# Editing a minibinder against an Erwinia pyrifoliae tail fiber assembly protein

The starting design is a helical minibinder of 93 residues, modelled against a tail fiber assembly protein from Erwinia pyrifoliae. Nothing here has been assayed: the structures and all effects on binding are a model's predictions.

Target sequence: MKKYGIFKNYIPTPGTHAGALAAQFSAQFICDAQGNDWYELQHSFSDDTIKIVYDSAGVIQCASTDASTLWPSDACIAEINKNQLPKDFELPINTDGWQFDGKKIVPRAYTQEELQEKAGLIKENLLQLASDKIAPLRDAQELDIATDNEINELKLWMTYRVQINRIDITNAPNIKWPGMPDVSRR

Starting design: SEMSLMDLIKKLGELNKDENADIKEKLKVAKEILSQVKDYDEEAKKRLKELEKIDEKTLKKKKKIKVKQIIKSIFNYFISKEFKSNFFFFLLN

Computed backbone of the complex, before any changes:
């Protein structure tokens, strides 16, 4: 298994090909701990493998079959055979839920603090969504032009927002999120 | 006036170093680079199609980080080609 890193910025020697590119295009250069340049190293991989970029905690940041699409700054890279991928692993990565244990790709083990942070972001997003739904409905009610359907919808969204606001994120990941109001009706 | 391909790549490199650079400007420069080389490079053609799917709605959402990564990968792809094979020298001559 090919593994490299951690990659850090370096300034190529003036007068070399790398130095000329840095000057000509404002290109940045990174190398691994042994001084292997990333632009050179990326061509050593097989086209048929998955290259994963992971941080010092093992969290996978990005992955591709094409190493030239990756930039492992302050990170490590590993080459993984396609037959060793977890069943649910998909490219491109749409989640932060994967980690590399030094041998294989595994589901990420979140800390309690990370779980609470994720729950807090969900809560914040749901509160904003509810507020956006409530504002025009409340305006219609205040102007005394709300339809019966709008008055009922306003009550449902206000109830939902109260329920979301009362969620205690310290219980993450064991949070039962209230169901969103069903507004697809006519 | 239109910029040369070499000038555009240098400009994108400078924009990529500037953490405060306007994402819309980075996107515009990246598209122009890809447009100038799409007839000579199939990967550039694919990446141009991907960038053309990015609209104002995508840029307003919390997807700016992904767009920045896509644009940076395009730049690094062309630097990698030039590093390995002097790609732009052969394309321009």
């Amino acid at each position: 298994m090919k593994k490299y890193g951690i990659f850090k910025n370096y300034i190529p020697t003036p007068g070399t090909h790398a130095g000329a590119l840095a000057a000509q295009f404002s290109a940045q250069f990174i190398c691994d701990a042994q001084g292997n340049d990333w632009y050179e190293l990326q061509h050593s991989f097989s086209d048929d493998t998955i290259k994963i970029v992971y941080d010092s905690a093992g969290v996978i940041q990005c992955a591709s079959t094409d190493a030239s699409t990756l930039w492992p700054s302050d990170a490590c890279i590993a080459e993984i055979n396609k037959n060793q991928l977890p069943k649910d692993f998909e490219l491109p990565i749409n989640t932060d839920g994967w980690q590399f244990d030094g041998k294989k790709i595994v589901p990420r083990a979140y800390t309690q603090e990370e779980l609470q942070e994720k729950a807090g972001l969900i809560k914040e997003n749901l509160l904003q969504l509810a507020s956006d739904k409530i504002a025009p409905l409340r305006d219609a009610q205040e102007l005394d032009i709300a339809t019966d359907n709008e008055i009922n919808e306003l009550k449902l969204w206000m109830t939902y927002r109260v329920q979301i606001n009362r969620i205690d994120i310290t219980n993450a990941p064991n949070i039962k999120w209230p169901g969103m109001p069903d507004v697809s009706r006519r | 006036s239109e910029m040369s391909l070499m000038d555009l790549i240098k400009k994108l490199g400078e924009l990529n170093k500037d953490e405060n650079a306007d994402i819309k400007e980075k996107l515009k420069v990246a598209k122009e680079i890809l447009s100038q080389v799409k007839d000579y490079d199939e990967e550039a053609k694919k990446r141009l199609k991907e960038l053309e799917k990015i609209d104002e709605k995508t840029l307003k959402k919390k997807k700016k980080i992904k767009v920045k990564q896509i644009i940076k990968s395009i730049f690094n792809y062309f630097i990698s080609k030039e590093f390995k094979s002097n790609f732009f020298f052969f394309l321009l001559n």

The binder's helix 4 supplies most of the interface. Its Phe75, Ile79 and Phe83 cover a patch that includes target Leu21, Phe25, Ala27 and Tyr39, while its Asn76 and Ser80 hydrogen-bond to target Tyr39 and Gln42, respectively. From helix 1, Met6, Ile9 and Lys10 gather around target Phe25, and binder Lys17 lies against target Ser26 and Gln28.

## Lys72Met

Lys72Met, in binder helix 4, is predicted to be harmless. The lysine only grazes target Gln28 and Trp71, and methionine finds no lasting partner, so there seems little to lose. The starting sequence remains the working design.

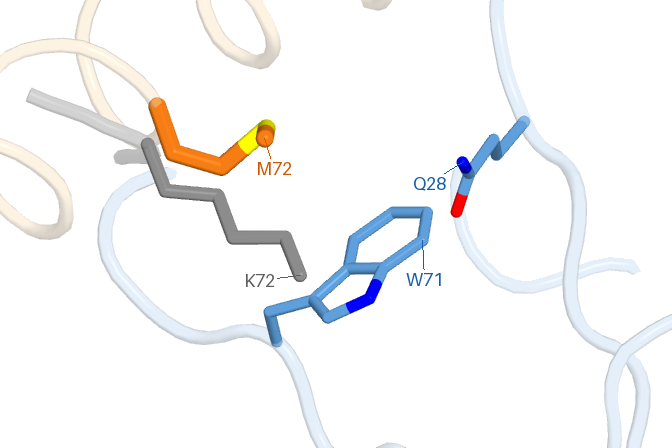
Lys72Met, with the old side chain in gray, the new one in orange, and target Gln28 and Trp71 in blue. In every panel, a dashed line is a polar contact in that particular model; the text counts only contacts that most of the models share.

## Lys17Arg/Glu82Gln

The Lys17Arg/Glu82Gln mutant scores about level with the working design and is not kept. Arg17 hydrogen-bonds to the backbone of target Ser26 and Ala27. In helix 4, Gln82 settles against target Phe25, which the glutamate only brushes. Together, these added contacts bring no clear advantage.

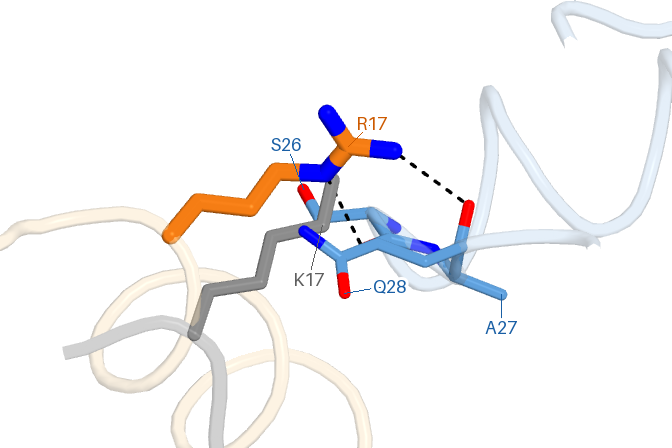
Lys17Arg beside target Ser26, Ala27 and Gln28.

## Ser73Asn/Phe88Leu

Ser73Asn/Phe88Leu is predicted to be tolerated. In helix 4, Asn73 skims target Ser68 through Trp71, as loosely engaged as the serine. In helix 5, Leu88 preserves the contact with target Phe25, suggesting that an aromatic ring is not essential there. Neither edit is carried forward.

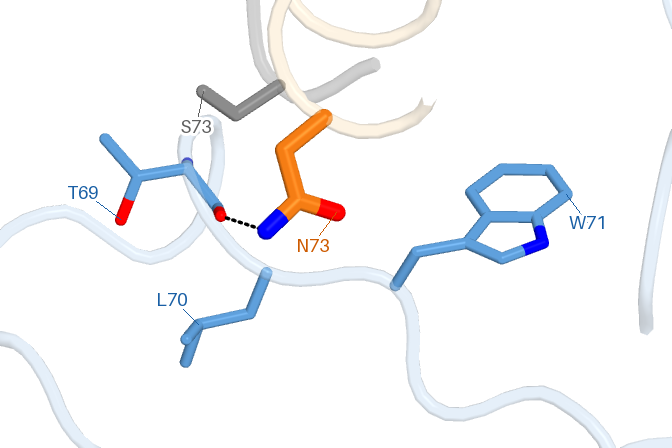
Ser73Asn near target Thr69, Leu70 and Trp71.

## Ser80His

Ser80His, in helix 4, is predicted to weaken binding and is dropped. Histidine still meets target Tyr39 and Gln42 but loses the serine's hydrogen bond to Gln42. A small hydroxyl probably fits this spot better than a bulky ring.

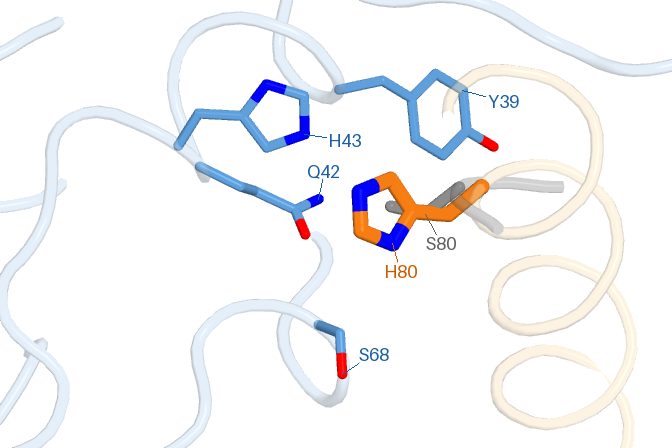
Ser80His among target Tyr39, Gln42, His43 and Ser68.

## Lys17Arg/Tyr77Ile

Lys17Arg/Tyr77Ile scores below the working design and is discarded. Arg17 again bonds to the backbone of target Ser26, while Ile77, in helix 4, gives up the tyrosine's light touch on target Ser68. Elsewhere, binder Arg47 and Gln69 gain contacts, but Asn76 loses target Tyr39 and Trp71, and binder Lys10 leaves target Phe25. Since Arg17 is tolerated in the earlier pair, suspicion falls on Ile77, though it is not tested alone.

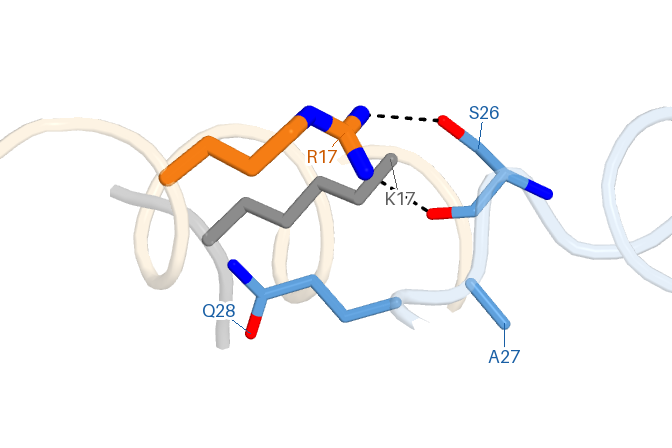
Lys17Arg with target Ser26, Ala27 and Gln28.

## Met6Asn/Glu14Val

The helix 1 pair Met6Asn/Glu14Val leaves predicted binding about the same and is set aside. Asn6 rests on target Phe25 as methionine does, and position 14 stays at the fringe near target Ser26. A hydrophobic side chain appears optional at position 6.

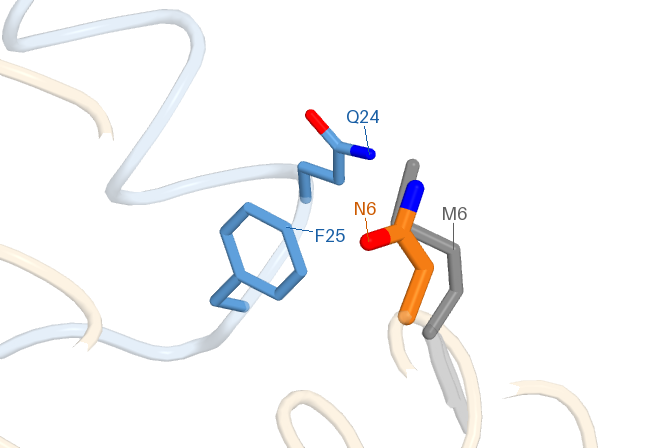
Met6Asn next to target Gln24 and Phe25.

## Glu19Pro/Glu82Ile

The Glu19Pro/Glu82Ile mutant is predicted to bind more tightly and becomes the working design. Ile82 replaces a weakly engaged carboxylate with a hydrocarbon surface against target Phe25. Binder Phe75 also reaches that ring, while Lys17 slips off target Gln28. Binder position 19 has no persistent target contact before or after, though proline may stiffen its loop. Better nonpolar cover for Phe25 is a plausible cause, but the two edits cannot be separated.

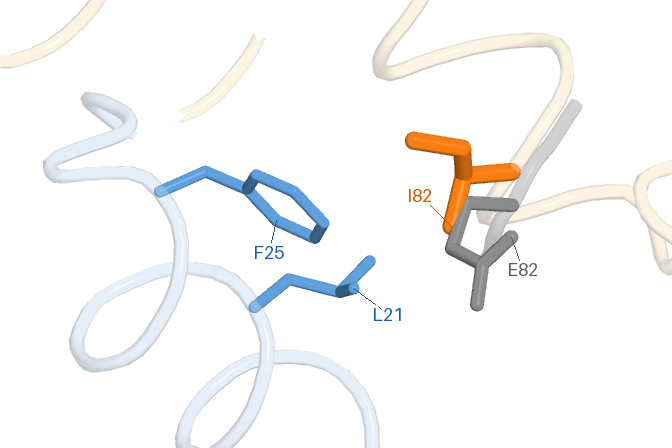
Glu82Ile alongside target Leu21 and Phe25.

## Ser73Glu

Ser73Glu is predicted to be advantageous and joins the working design. Serine grazes target Thr69, and glutamate adds only a faint touch on target Cys62, so the contacts do not explain the gain. Glutamate's greater helix propensity might steady helix 4.

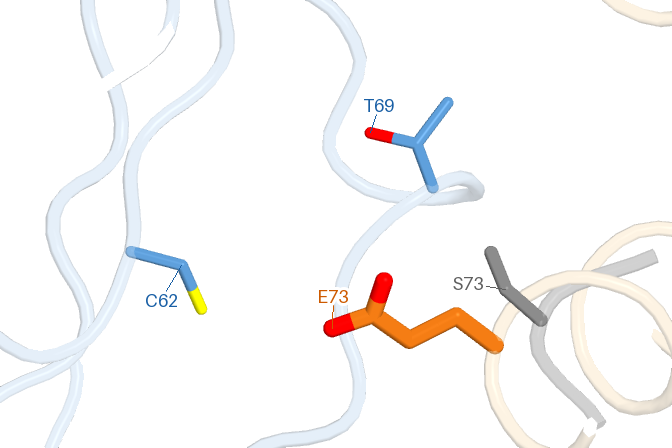
Ser73Glu near target Cys62 and Thr69.

## Met6Leu/Glu43Asp

Met6Leu/Glu43Asp is predicted to be harmful and is not kept. Leu6 retains the contact with target Phe25. In the working design, Glu43 of helix 3 leans on target Thr69, which the shorter aspartate hardly reaches. Binder Asn76 also loses its hydrogen bond to target Tyr39. Reduced reach at position 43 is one possible cause.

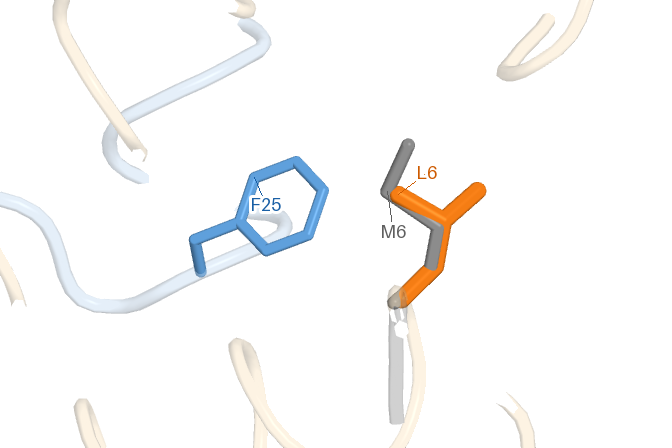
Met6Leu beside target Phe25.

## Lys72Met on the updated design

Made on the current working design, Lys72Met is again predicted to be tolerated. This time methionine lies against target Trp71, where lysine has no stable contact. The added nonpolar contact brings no evident benefit, and lysine stays.

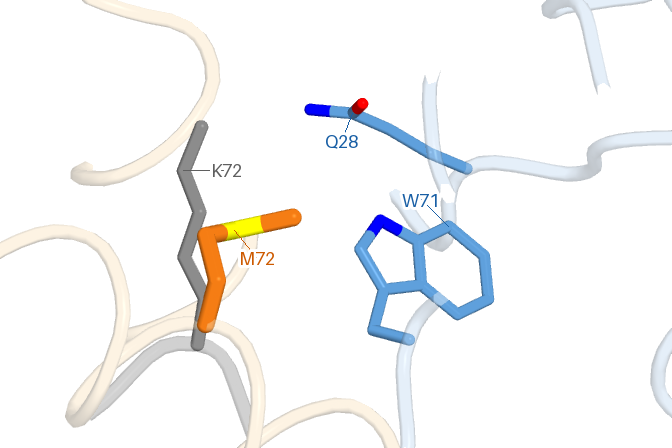
Lys72Met with target Gln28 and Trp71.

## Met6Tyr/Glu43Asp

The Met6Tyr/Glu43Asp mutant is predicted to bind more weakly and is dropped. Tyr6 keeps target Phe25 and adds a hydrogen bond to target Gln24. Asp43 again falls back from target Thr69, and binder Tyr77 loses target Ser68. Two unfavorable pairs now share Glu43Asp, which points toward that edit without isolating it.

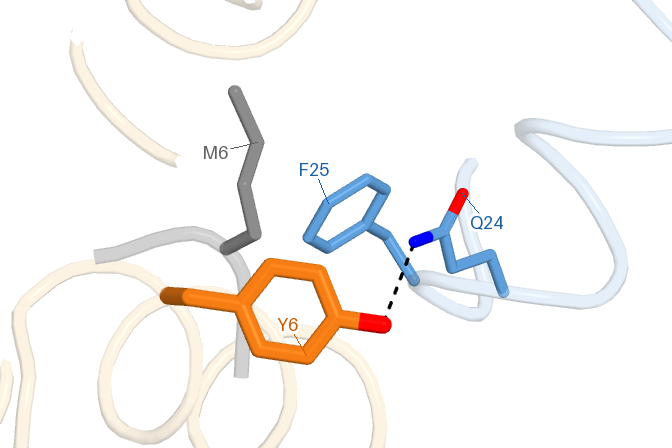
Met6Tyr next to target Gln24 and Phe25.

## Met6Glu

Met6Glu scores on a par with the working design, which stays unchanged. Glutamate maintains the contact with target Phe25 and hydrogen-bonds to target Gln24. Tolerance of even a charge here supports the inference that Asp43 is the liability in the earlier pairs.

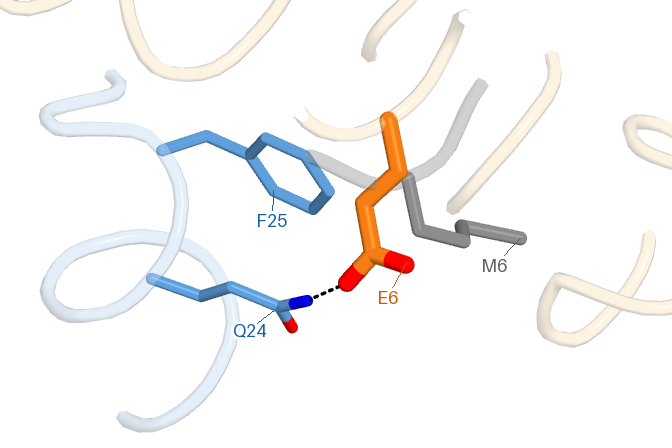
Met6Glu beside target Gln24 and Phe25.

## Lys17Leu/Phe83Tyr

Lys17Leu/Phe83Tyr is predicted to be harmless but is not adopted. Leu17 keeps target Ser26 and regains Gln28. Tyr83 occupies the same site as phenylalanine, among target His17, Ala18, Leu21, Phe29, Tyr39 and Glu40, and adds a hydrogen bond to Glu40. That bond may merely repay the cost of stripping water from the hydroxyl.

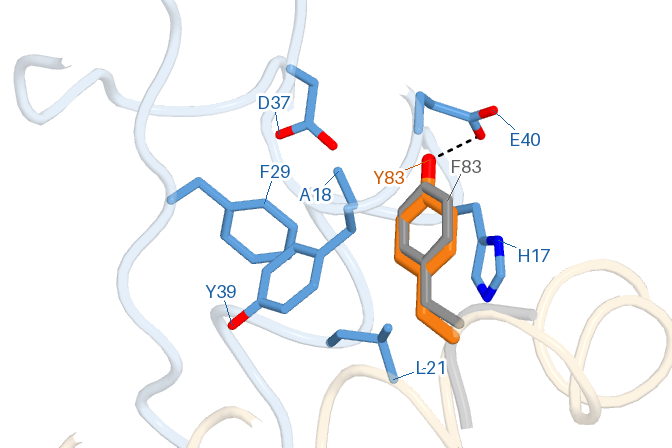
Phe83Tyr among target His17, Ala18, Leu21, Phe29, Asp37, Tyr39 and Glu40.

## Asn76Ser/Phe83Met

Asn76Ser/Phe83Met is predicted to strengthen binding, and both helix 4 edits enter the working design. Ser76 sits against target Tyr39 and Trp71 without the asparagine's hydrogen bond. Of the phenylalanine's neighbors, Met83 keeps only target Leu21 and Tyr39. Elsewhere, binder Lys17 and Lys72 pick up target Gln28 and Trp71, respectively. The losses at the edited positions do not explain an improvement. Slimmer side chains may let the helix seat better, but neither edit can be credited alone.

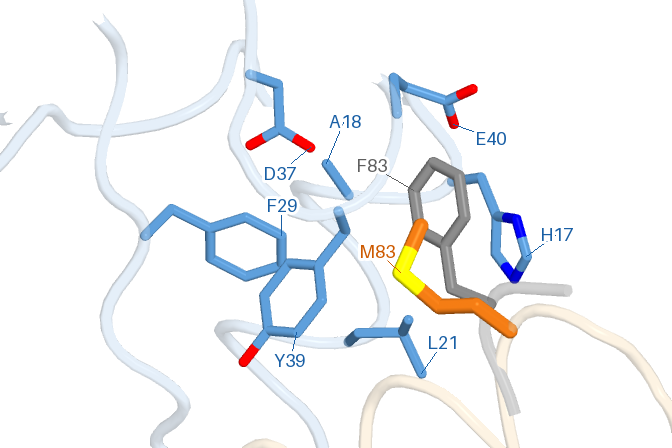
Phe83Met among target His17, Ala18, Leu21, Phe29, Asp37, Tyr39 and Glu40.

## Gly13Ser/Lys17Val

Gly13Ser/Lys17Val, in helix 1, is predicted to be damaging and is discarded. Where glycine makes only glancing contact, Ser13 presses on target Phe25 and bonds to its backbone. Val17 loses target Gln28 and scarcely reaches Ser26. Binder Ile79 and Ile82 both come away from target Phe25, so the new polar contact may cost more valuable hydrophobic ones. The short, branched valine could also contribute.

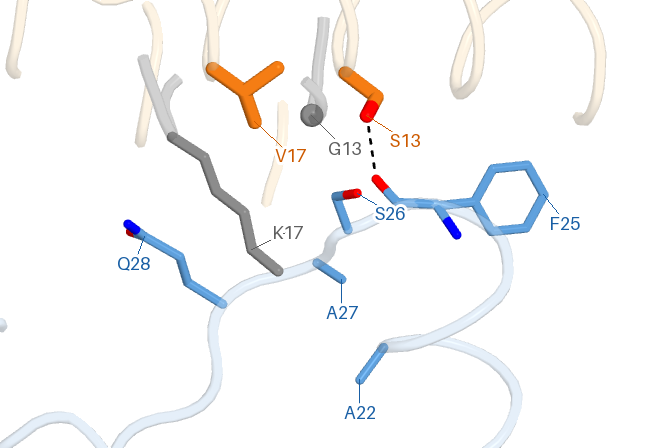
Gly13Ser and Lys17Val with target Ala22, Phe25, Ser26, Ala27 and Gln28.

## The final design and what the target wants

The best design carries Glu19Pro/Ser73Glu/Asn76Ser/Glu82Ile/Phe83Met. It scores far above the start, and its interface is predicted with confidence.

Final design: SEMSLMDLIKKLGELNKDPNADIKEKLKVAKEILSQVKDYDEEAKKRLKELEKIDEKTLKKKKKIKVKQIIKEIFSYFISKIMKSNFFFFLLN

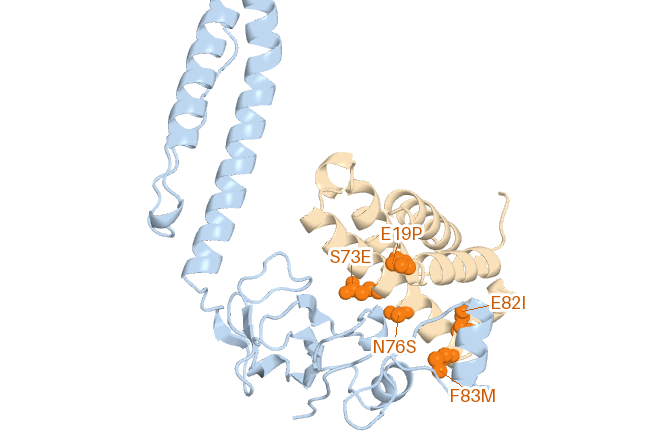
The final complex, with the target in pale blue, the binder in pale orange, and side chains that differ from the start as orange spheres.

The predictions favor a binder whose helix 4 lays nonpolar side chains over target Leu21, Phe25, Ala27 and Tyr39, here Phe75, Ile79, Ile82 and Met83. Small residues suit the neighboring positions: serine at 80 for its hydrogen bond to target Gln42, and serine at 76, at least when paired with Met83. Glutamate is favored at 73 despite little direct contact.

Binder helix 1 completes the cover around target Phe25. Position 6 accepts methionine or polar replacements, while lysine, arginine or leucine at 17 can reach target Ser26. On the other flank, binder Glu43, Arg47 and Tyr77 meet target Thr69, and binder Lys62 forms a salt bridge with target Glu117.

The predictions argue against histidine at binder position 80. Less certainly, because the edits come in pairs, they disfavor shortening Glu43, replacing Tyr77 with isoleucine, and combining Ser13 with Val17. An extra hydrogen bond is not enough to expect tighter binding, especially if hydrophobic contact with target Phe25 is lost along the way.